The target is a bacterial DUF2225 domain-containing protein.

Target sequence: MAEPDTHMPGKPCPICSQLKDEEYAFQKFGREENNTSLPIATNLLTKVHDFHPLSNRKFQLHQCPQCASCFLYRTDYEYLVNGSEDEEFLTRLTTEQTEVYLNHILLNNPLS

Starting minibinder: QLRRFYERKFLSREQRRFLRKIEAAIASGASRRAIIRIVNEFLRENPDPDMPEFGFEVMHEVLR

Folding the sequences together gives this model.
């Protein structure tokens, strides 16, 4: 009877209201003055599942602990002659998209 | 809309069949739920580690 880890309708979630539907960040070795980062609120999300646990290209489902909204966290990474480039993407998922991800996770981990 | 997926260097028969199903659904005016059922079917039938990402990418393209 845990009440309520679900955000109340009509009030902004204190975490998710700090995040746009699409967040992007870019870092380049050797040009750090131009680096950006995802909003700090991103660090408040809980990683629920890692689809690529051994990869340097991350693909992860994250969830807000306050309102249960889910986000897709992805990274891309490229080695270049003059250094590396890193991109971070955070995408808010619709309820429909979230159901697809959760259904896939359940099918691959049918036991509790 | 789906052109970039067809242009990938390696596209399996299963991936191509999936794209054609999605295209046919869009062309017939299928609901978002019908498209999701096609995506879930692809993910269920193709459990290999690299296939789920393809299914998710197509979903994000057509259900933005």

All structures and outcomes here are computed: they are plausible predictions that no experiment has checked.

Are the binder mutations Ile26Leu and Arg64Pro together likely to strengthen binding?

Result: Yes, likely, and this design replaces the starting one as the reference, the best so far. Position 26 makes no lasting target contact with either side chain. Arg64 made none either, whereas Pro64 brushes the target's Thr94 and Gln97. Proline may steady the binder's tail, though this step cannot separate the mutations.

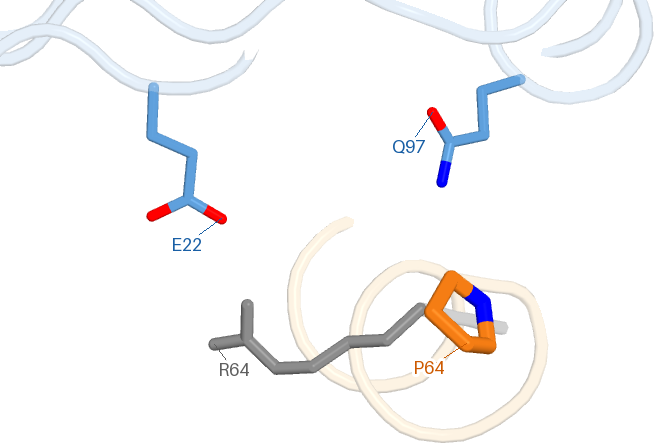
Arg64Pro near the target's Glu22 and Gln97, with the old side chain gray, the new one orange and target residues blue. Each close-up shows one of several predicted models, with close polar atoms joined by dashes; the text follows the consensus of the predictions, so the two can differ.

In which direction do Ile36Ser, Asn40Glu, Leu43Phe and His60Asn push predicted binding?

Result: Sharply downward, with no reliable placement on the target. In the reference, Ile36 rests against the target's Glu96 and Val100, Asn40 and Leu43 graze Val100, and His60 hydrogen-bonds to the target's Tyr101. Serine offers less nonpolar surface and asparagine lacks histidine's ring, so either could contribute.

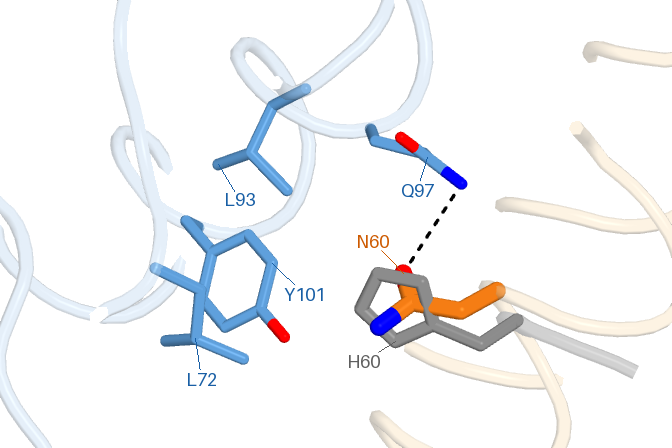
His60Asn with the target's Leu72, Leu93, Gln97 and Tyr101.

Does computed binding rise after Arg32Val, Ile36Leu, Phe56Met and Pro64Phe?

Result: No, it falls steeply, and the binder's placement becomes uncertain. Phe56, on the binder's fourth helix, sits among the target's Phe51, Phe59, Val100, Tyr101 and His104. Flexible methionine may fill this largely aromatic pocket less well than a flat ring. Valine also cannot keep Arg32's salt bridge to the target's Glu96.

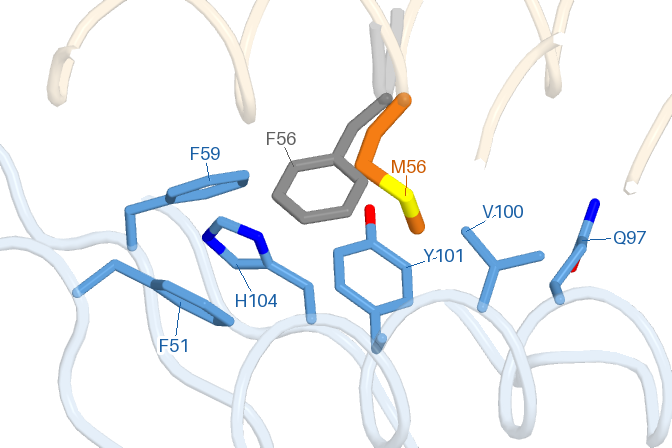
Phe56Met, overlaid on the reference pose, with target residues including Phe51, Phe59 and Tyr101.

Is the variant with Phe56Leu and Pro64Ala predicted to be the better binder?

Result: No, it is predicted to be much worse, with no dependable bound structure. Leucine is hydrophobic, but smaller than the ring it replaces in the aromatic pocket. Alanine also frees the tail that proline constrained beside the target's Gln97, so both mutations are suspects.

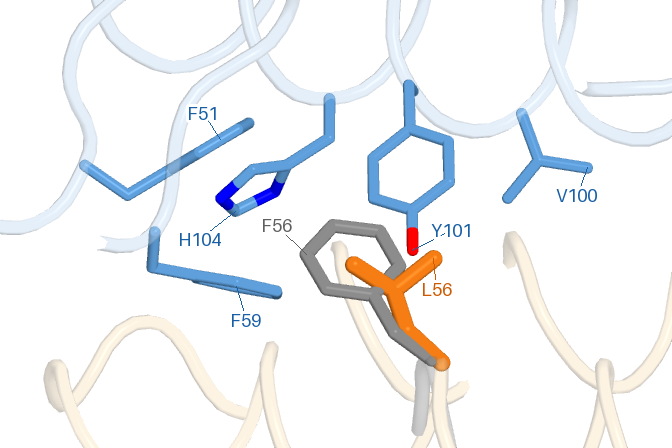
Phe56Leu, overlaid on the reference pose, with the target's Phe51, Phe59, Val100, Tyr101 and His104.

True or false: do Asn40Glu and Phe56Leu make the binder weaker?

Result: True, it is predicted to be far weaker and cannot be placed with confidence. Pro64 is intact here, which adds to the suspicion on Phe56Leu. However, Glu40 puts a charge where asparagine lightly touched the target's Val100 and Asn103, and that could also be costly.

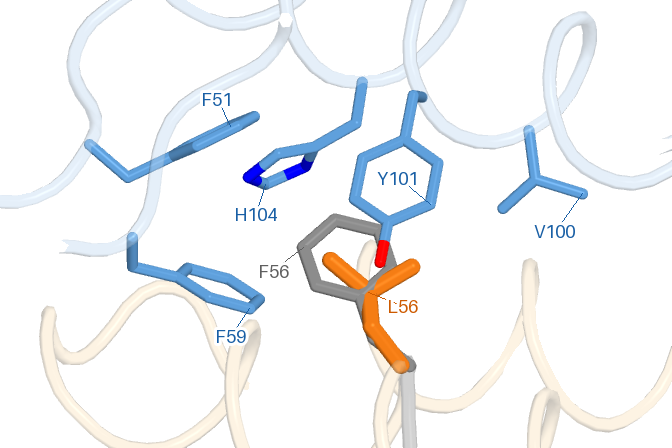
Phe56Leu with the target's Phe51, Phe59, Val100, Tyr101 and His104.

Do Arg32Ile, Leu43Gln, Pro52Lys and Phe56Val strengthen binding?

Result: No, modelled binding gets much weaker, and no clear pose emerges. Valine is shorter still for the aromatic pocket, and isoleucine cannot pair with the target's Glu96. Leu43 and Pro52, both beside the target's His104, give way to polar side chains that probably cover it less well.

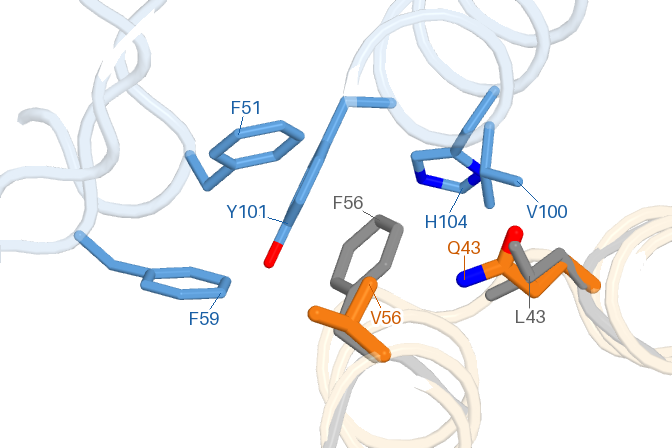
Phe56Val and Leu43Gln, overlaid on the reference pose, with target residues including Phe59, Val100 and His104.

Are Leu43Arg, Arg44Lys, Glu53Asp and Met59Glu likely to strengthen binding?

Result: No, they probably weaken it greatly, leaving the pose unresolved. The binder's Met59 lies against the target's Gln97, Val100 and Tyr101, where glutamate would have to bury a charge. Arginine at 43 brings another charge near Val100. These seem likelier causes than the conservative swaps at 44 and 53.

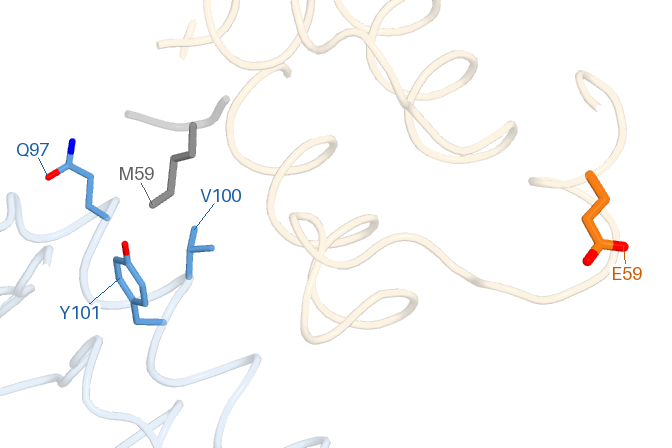
Met59Glu, overlaid on the reference pose, with the target's Gln97, Val100 and Tyr101.

Which way do Arg32Ala and Phe56Leu push predicted binding?

Result: Far downward, with no trustworthy pose. Alanine cannot form the salt bridge to the target's Glu96, and leucine again replaces the pocket's ring. Phe56Leu has now fared badly alongside different partners, which suggests that the ring matters without isolating its effect.

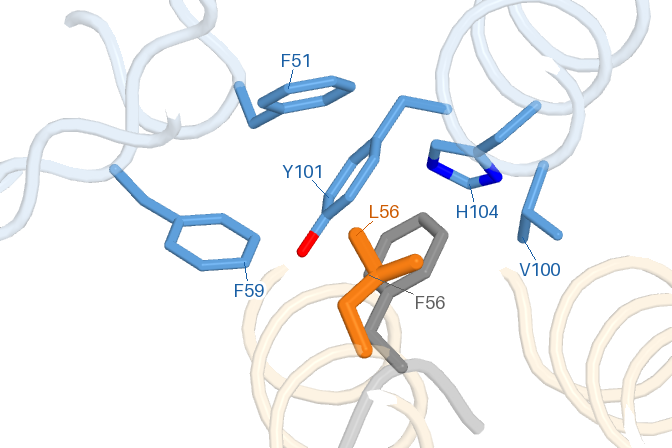
Phe56Leu among the target's Phe51, Phe59, Val100, Tyr101 and His104.

Does computed binding rise after Pro64Gly?

Result: No, it drops heavily. Gly64 still skims the target's Gln97 but no longer reaches Thr94, and the neighboring binder residue Leu63 loses its backbone hydrogen bond to Gln97. This lone mutation shows that a lightly touching residue can matter, probably because proline holds the backbone in position while glycine lets it wander.

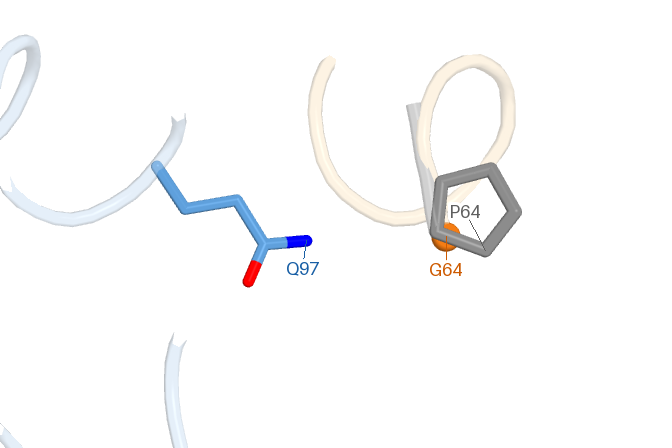
Pro64Gly beside the target's Gln97.

Is the Pro49Glu variant predicted to be the better binder?

Result: Yes, it is predicted better and becomes the reference. Position 49 lies in the loop before the binder's fourth helix, and neither proline nor glutamate keeps a contact with the target. The contacts do not explain this gain.

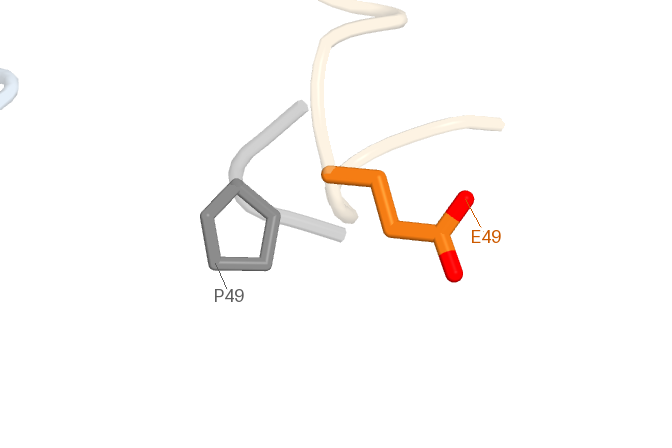
Pro49Glu, with no target residue close enough to draw.

True or false: do Arg20Glu, Ile36Val, Asn40Ile and Glu57Met make the binder weaker?

Result: False, it is predicted to be stronger, and all these mutations enter the reference. Ile40 packs against the target's Val100 and Asn103, which asparagine only grazed. Met57 reaches the target's Phe59 and Arg74, where glutamate made no lasting contact. Val36 keeps isoleucine's partners, and position 20 stays off the interface.

Elsewhere, the binder's Glu53 gains a hydrogen bond to the target's His52, and His60 settles against the target's Leu72. Arg32 loses its packing against Glu96 but keeps the salt bridge. Wider nonpolar coverage plausibly explains the gain, though no single mutation can be credited.

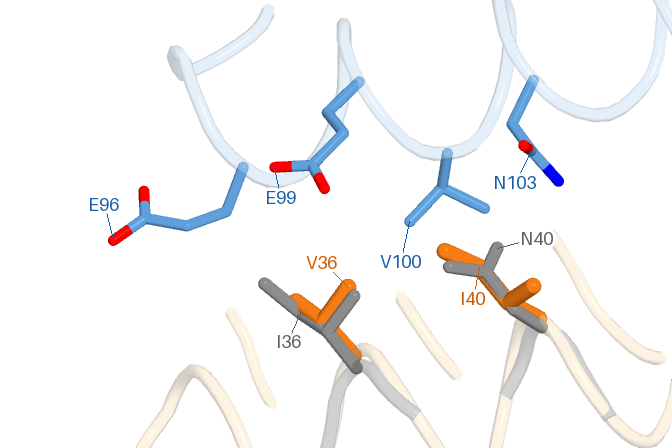
Ile36Val and Asn40Ile with the target's Glu96, Glu99, Val100 and Asn103.

Does Arg16Met strengthen binding?

Result: No, predicted binding stays about the same, so the reference keeps Arg16. This position on the binder's second helix has no regular contact with the target before or after, so methionine has no target surface to cover.

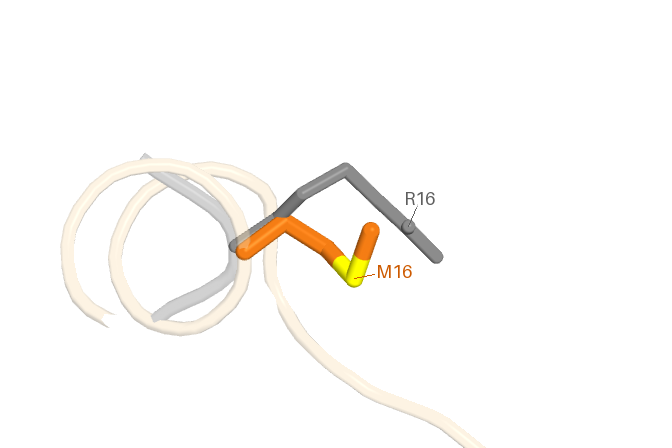
Arg16Met, with no target residue within drawing range.

Are Ile40Val, Leu43Ile, Met59Phe and His60Lys likely to strengthen binding?

Result: No, they probably weaken it severely, and the binder finds no convincing placement. A rigid ring may not fit where Met59 lies along the target's Gln97, Val100 and Tyr101. Lysine may not reproduce His60's fit against the target's Leu72 and Tyr101. The milder changes at 40 and 43 could also disturb packing near Val100.

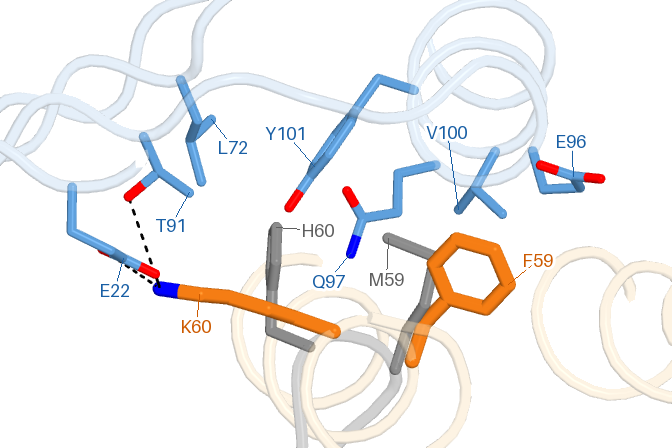
His60Lys and Met59Phe with target residues including Leu72, Gln97, Val100 and Tyr101.

In which direction do Ile40Val, Pro47Tyr, Pro52Val and Glu53Asp push predicted binding?

Result: Downward. Val40 only grazes the target's Val100 and Asn103, and Tyr47 loses proline's light touch on the target's Asn108. Asp53 keeps the hydrogen bond to the target's His52 but no longer packs against its Phe59, while Val52 still meets His104. The binder's Glu49 gains contact with His52, and its Met57 leaves Arg74. Shorter side chains at 40 and 53 may loosen the fit.

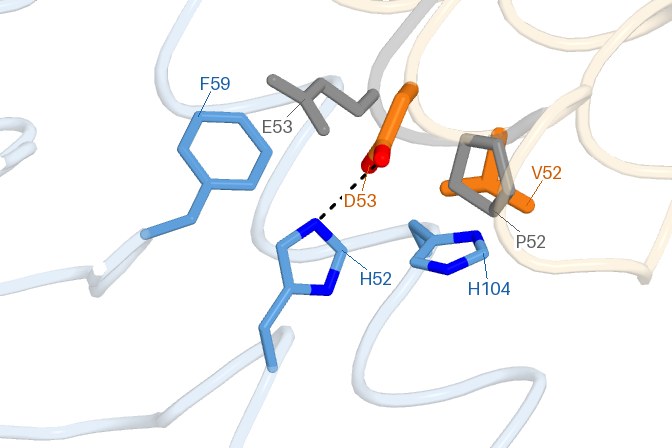
Glu53Asp and Pro52Val with the target's His52, Phe59 and His104.

Does computed binding rise after Arg33Lys and Met59Glu?

Result: No, it falls a long way, and the pose is uncertain. Lysine retains the charge that Arg33 uses to pair with the target's Glu99. Glutamate again puts a charge against the target's Val100 and Tyr101, making it the likelier cause.

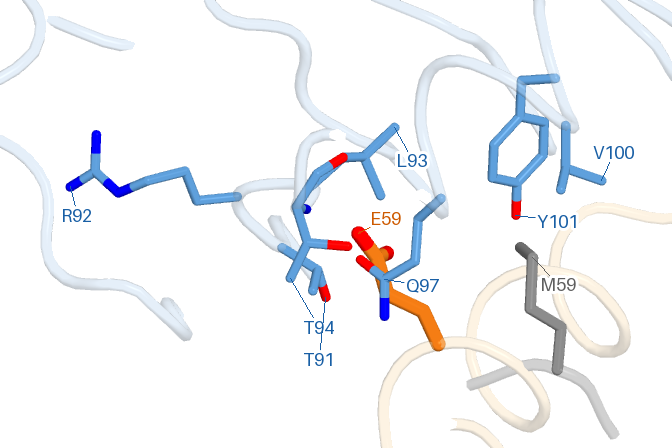
Met59Glu, overlaid on the reference pose, with target residues including Gln97, Val100 and Tyr101.

Is the variant with Arg32Asn, Arg44Trp, Pro52Leu and Met59Asn predicted to be the better binder?

Result: No, it is predicted to be far worse, without a reliable pose. Asparagine offers neither Arg32's charge for the target's Glu96 nor Met59's nonpolar reach across Val100 and Tyr101. Tryptophan and leucine also reshape the binder where Arg44 and Pro52 rested on the target's Leu107 and His104.

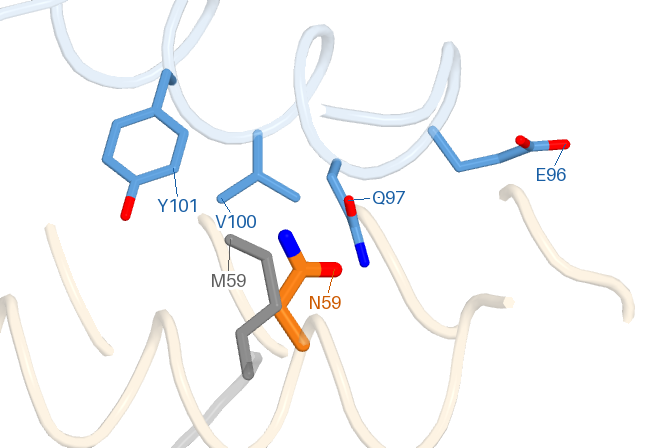
Met59Asn with the target's Glu96, Gln97, Val100 and Tyr101.

True or false: does Arg32Lys make the binder weaker?

Result: False; its predicted binding barely shifts, and Arg32 stays in the reference. Lys32 lies against the target's Glu96 without a salt bridge, and the binder's Arg33 also loses its bridge to Glu99. These particular bridges therefore seem dispensable, at least while the positive charges remain nearby.

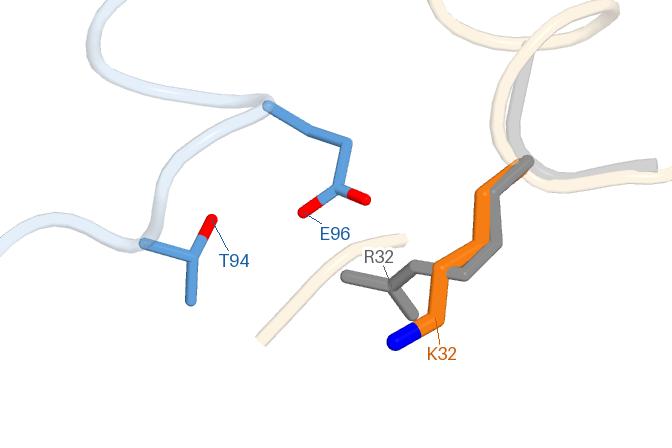
Arg32Lys with the target's Thr94 and Glu96.

Do Arg44Gln, Pro47Ala, Phe56Tyr and His60Phe strengthen binding?

Result: No, modelled binding gets far weaker, with no well-defined placement. Tyrosine keeps the ring at 56 but adds a hydroxyl that the pocket may not accommodate. Phenylalanine cannot make His60's hydrogen bond to the target's Tyr101. The other mutations alter residues touching the target's Leu107 and Asn108, so the cause remains open.

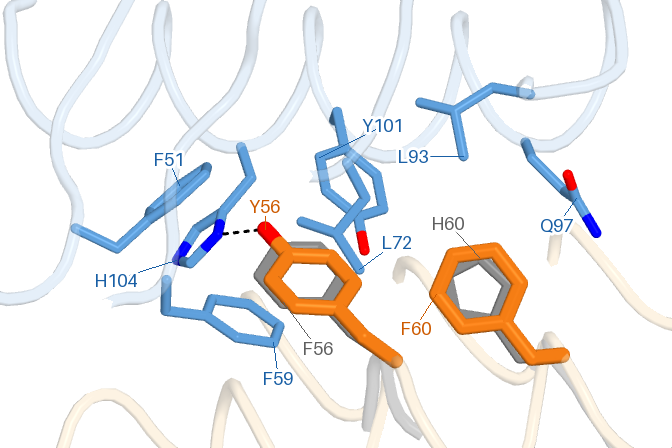
Phe56Tyr and His60Phe with target residues including Phe51, Phe59, Leu72 and Tyr101.

Are Arg33His and His60Asp likely to strengthen binding?

Result: No, they probably weaken it a great deal. His33 loses the salt bridge to the target's Glu99. Asp60 hydrogen-bonds to the target's Gln97 and Tyr101 and packs against the latter, but leaves Leu72. The binder also loses Leu63's backbone bond to Gln97, Val36's contact with Glu96 and Ile40's with Asn103. The new hydrogen bond apparently cannot offset this wider loosening.

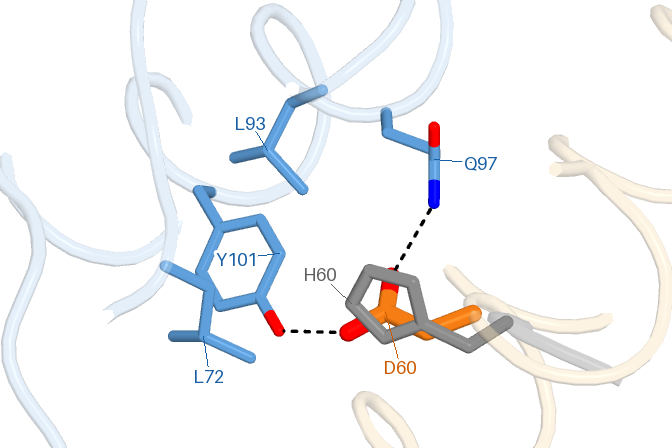
His60Asp with the target's Leu72, Leu93, Gln97 and Tyr101.

The best design carries Arg20Glu, Ile26Leu, Ile36Val, Asn40Ile, Pro49Glu, Glu57Met and Arg64Pro. It is predicted to bind far better than the starting design, with a confidently modelled interface.

Final sequence: QLRRFYERKFLSREQRRFLEKIEAALASGASRRAIVRIVIEFLRENPDEDMPEFGFMVMHEVLP

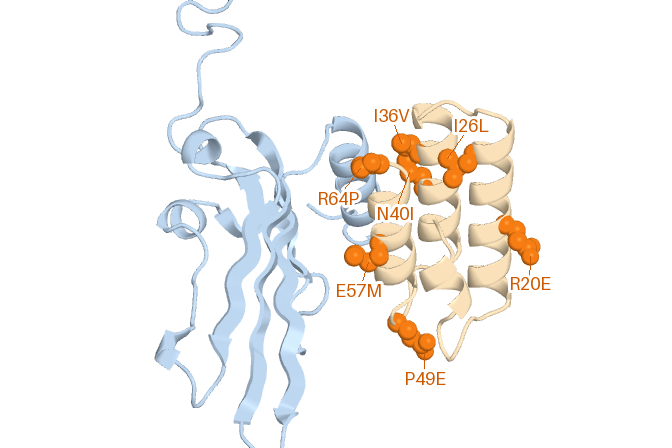
The final complex, with the target pale blue, the binder pale orange and side chains that differ from the start as orange spheres.

The predictions favor a binder with Phe56 in the target's aromatic pocket, flexible, nonpolar Met59 across Val100 and Tyr101, and His60 both touching Leu72 and hydrogen-bonding to Tyr101. Every variant replacing one of these binder residues fares far worse, though always with other mutations present.

Around this core, they favor nonpolar Val36 and Ile40 over the target's Val100, Met57 against its Phe59 and Arg74, and Pro52 and Arg44 against its His104 and Leu107. Glu53 is long enough to reach both the target's His52 and Phe59. Positive side chains at 32 and 33 suit the target's Glu96 and Glu99, with lysine tolerated at 32. Pro64 appears to support Leu63's backbone bond to the target's Gln97, and Glu49 helps for reasons the contacts do not reveal.

The predictions argue against smaller side chains at 56, charged or polar ones at 59, charge beside the target's Val100, and glycine at the binder's last position.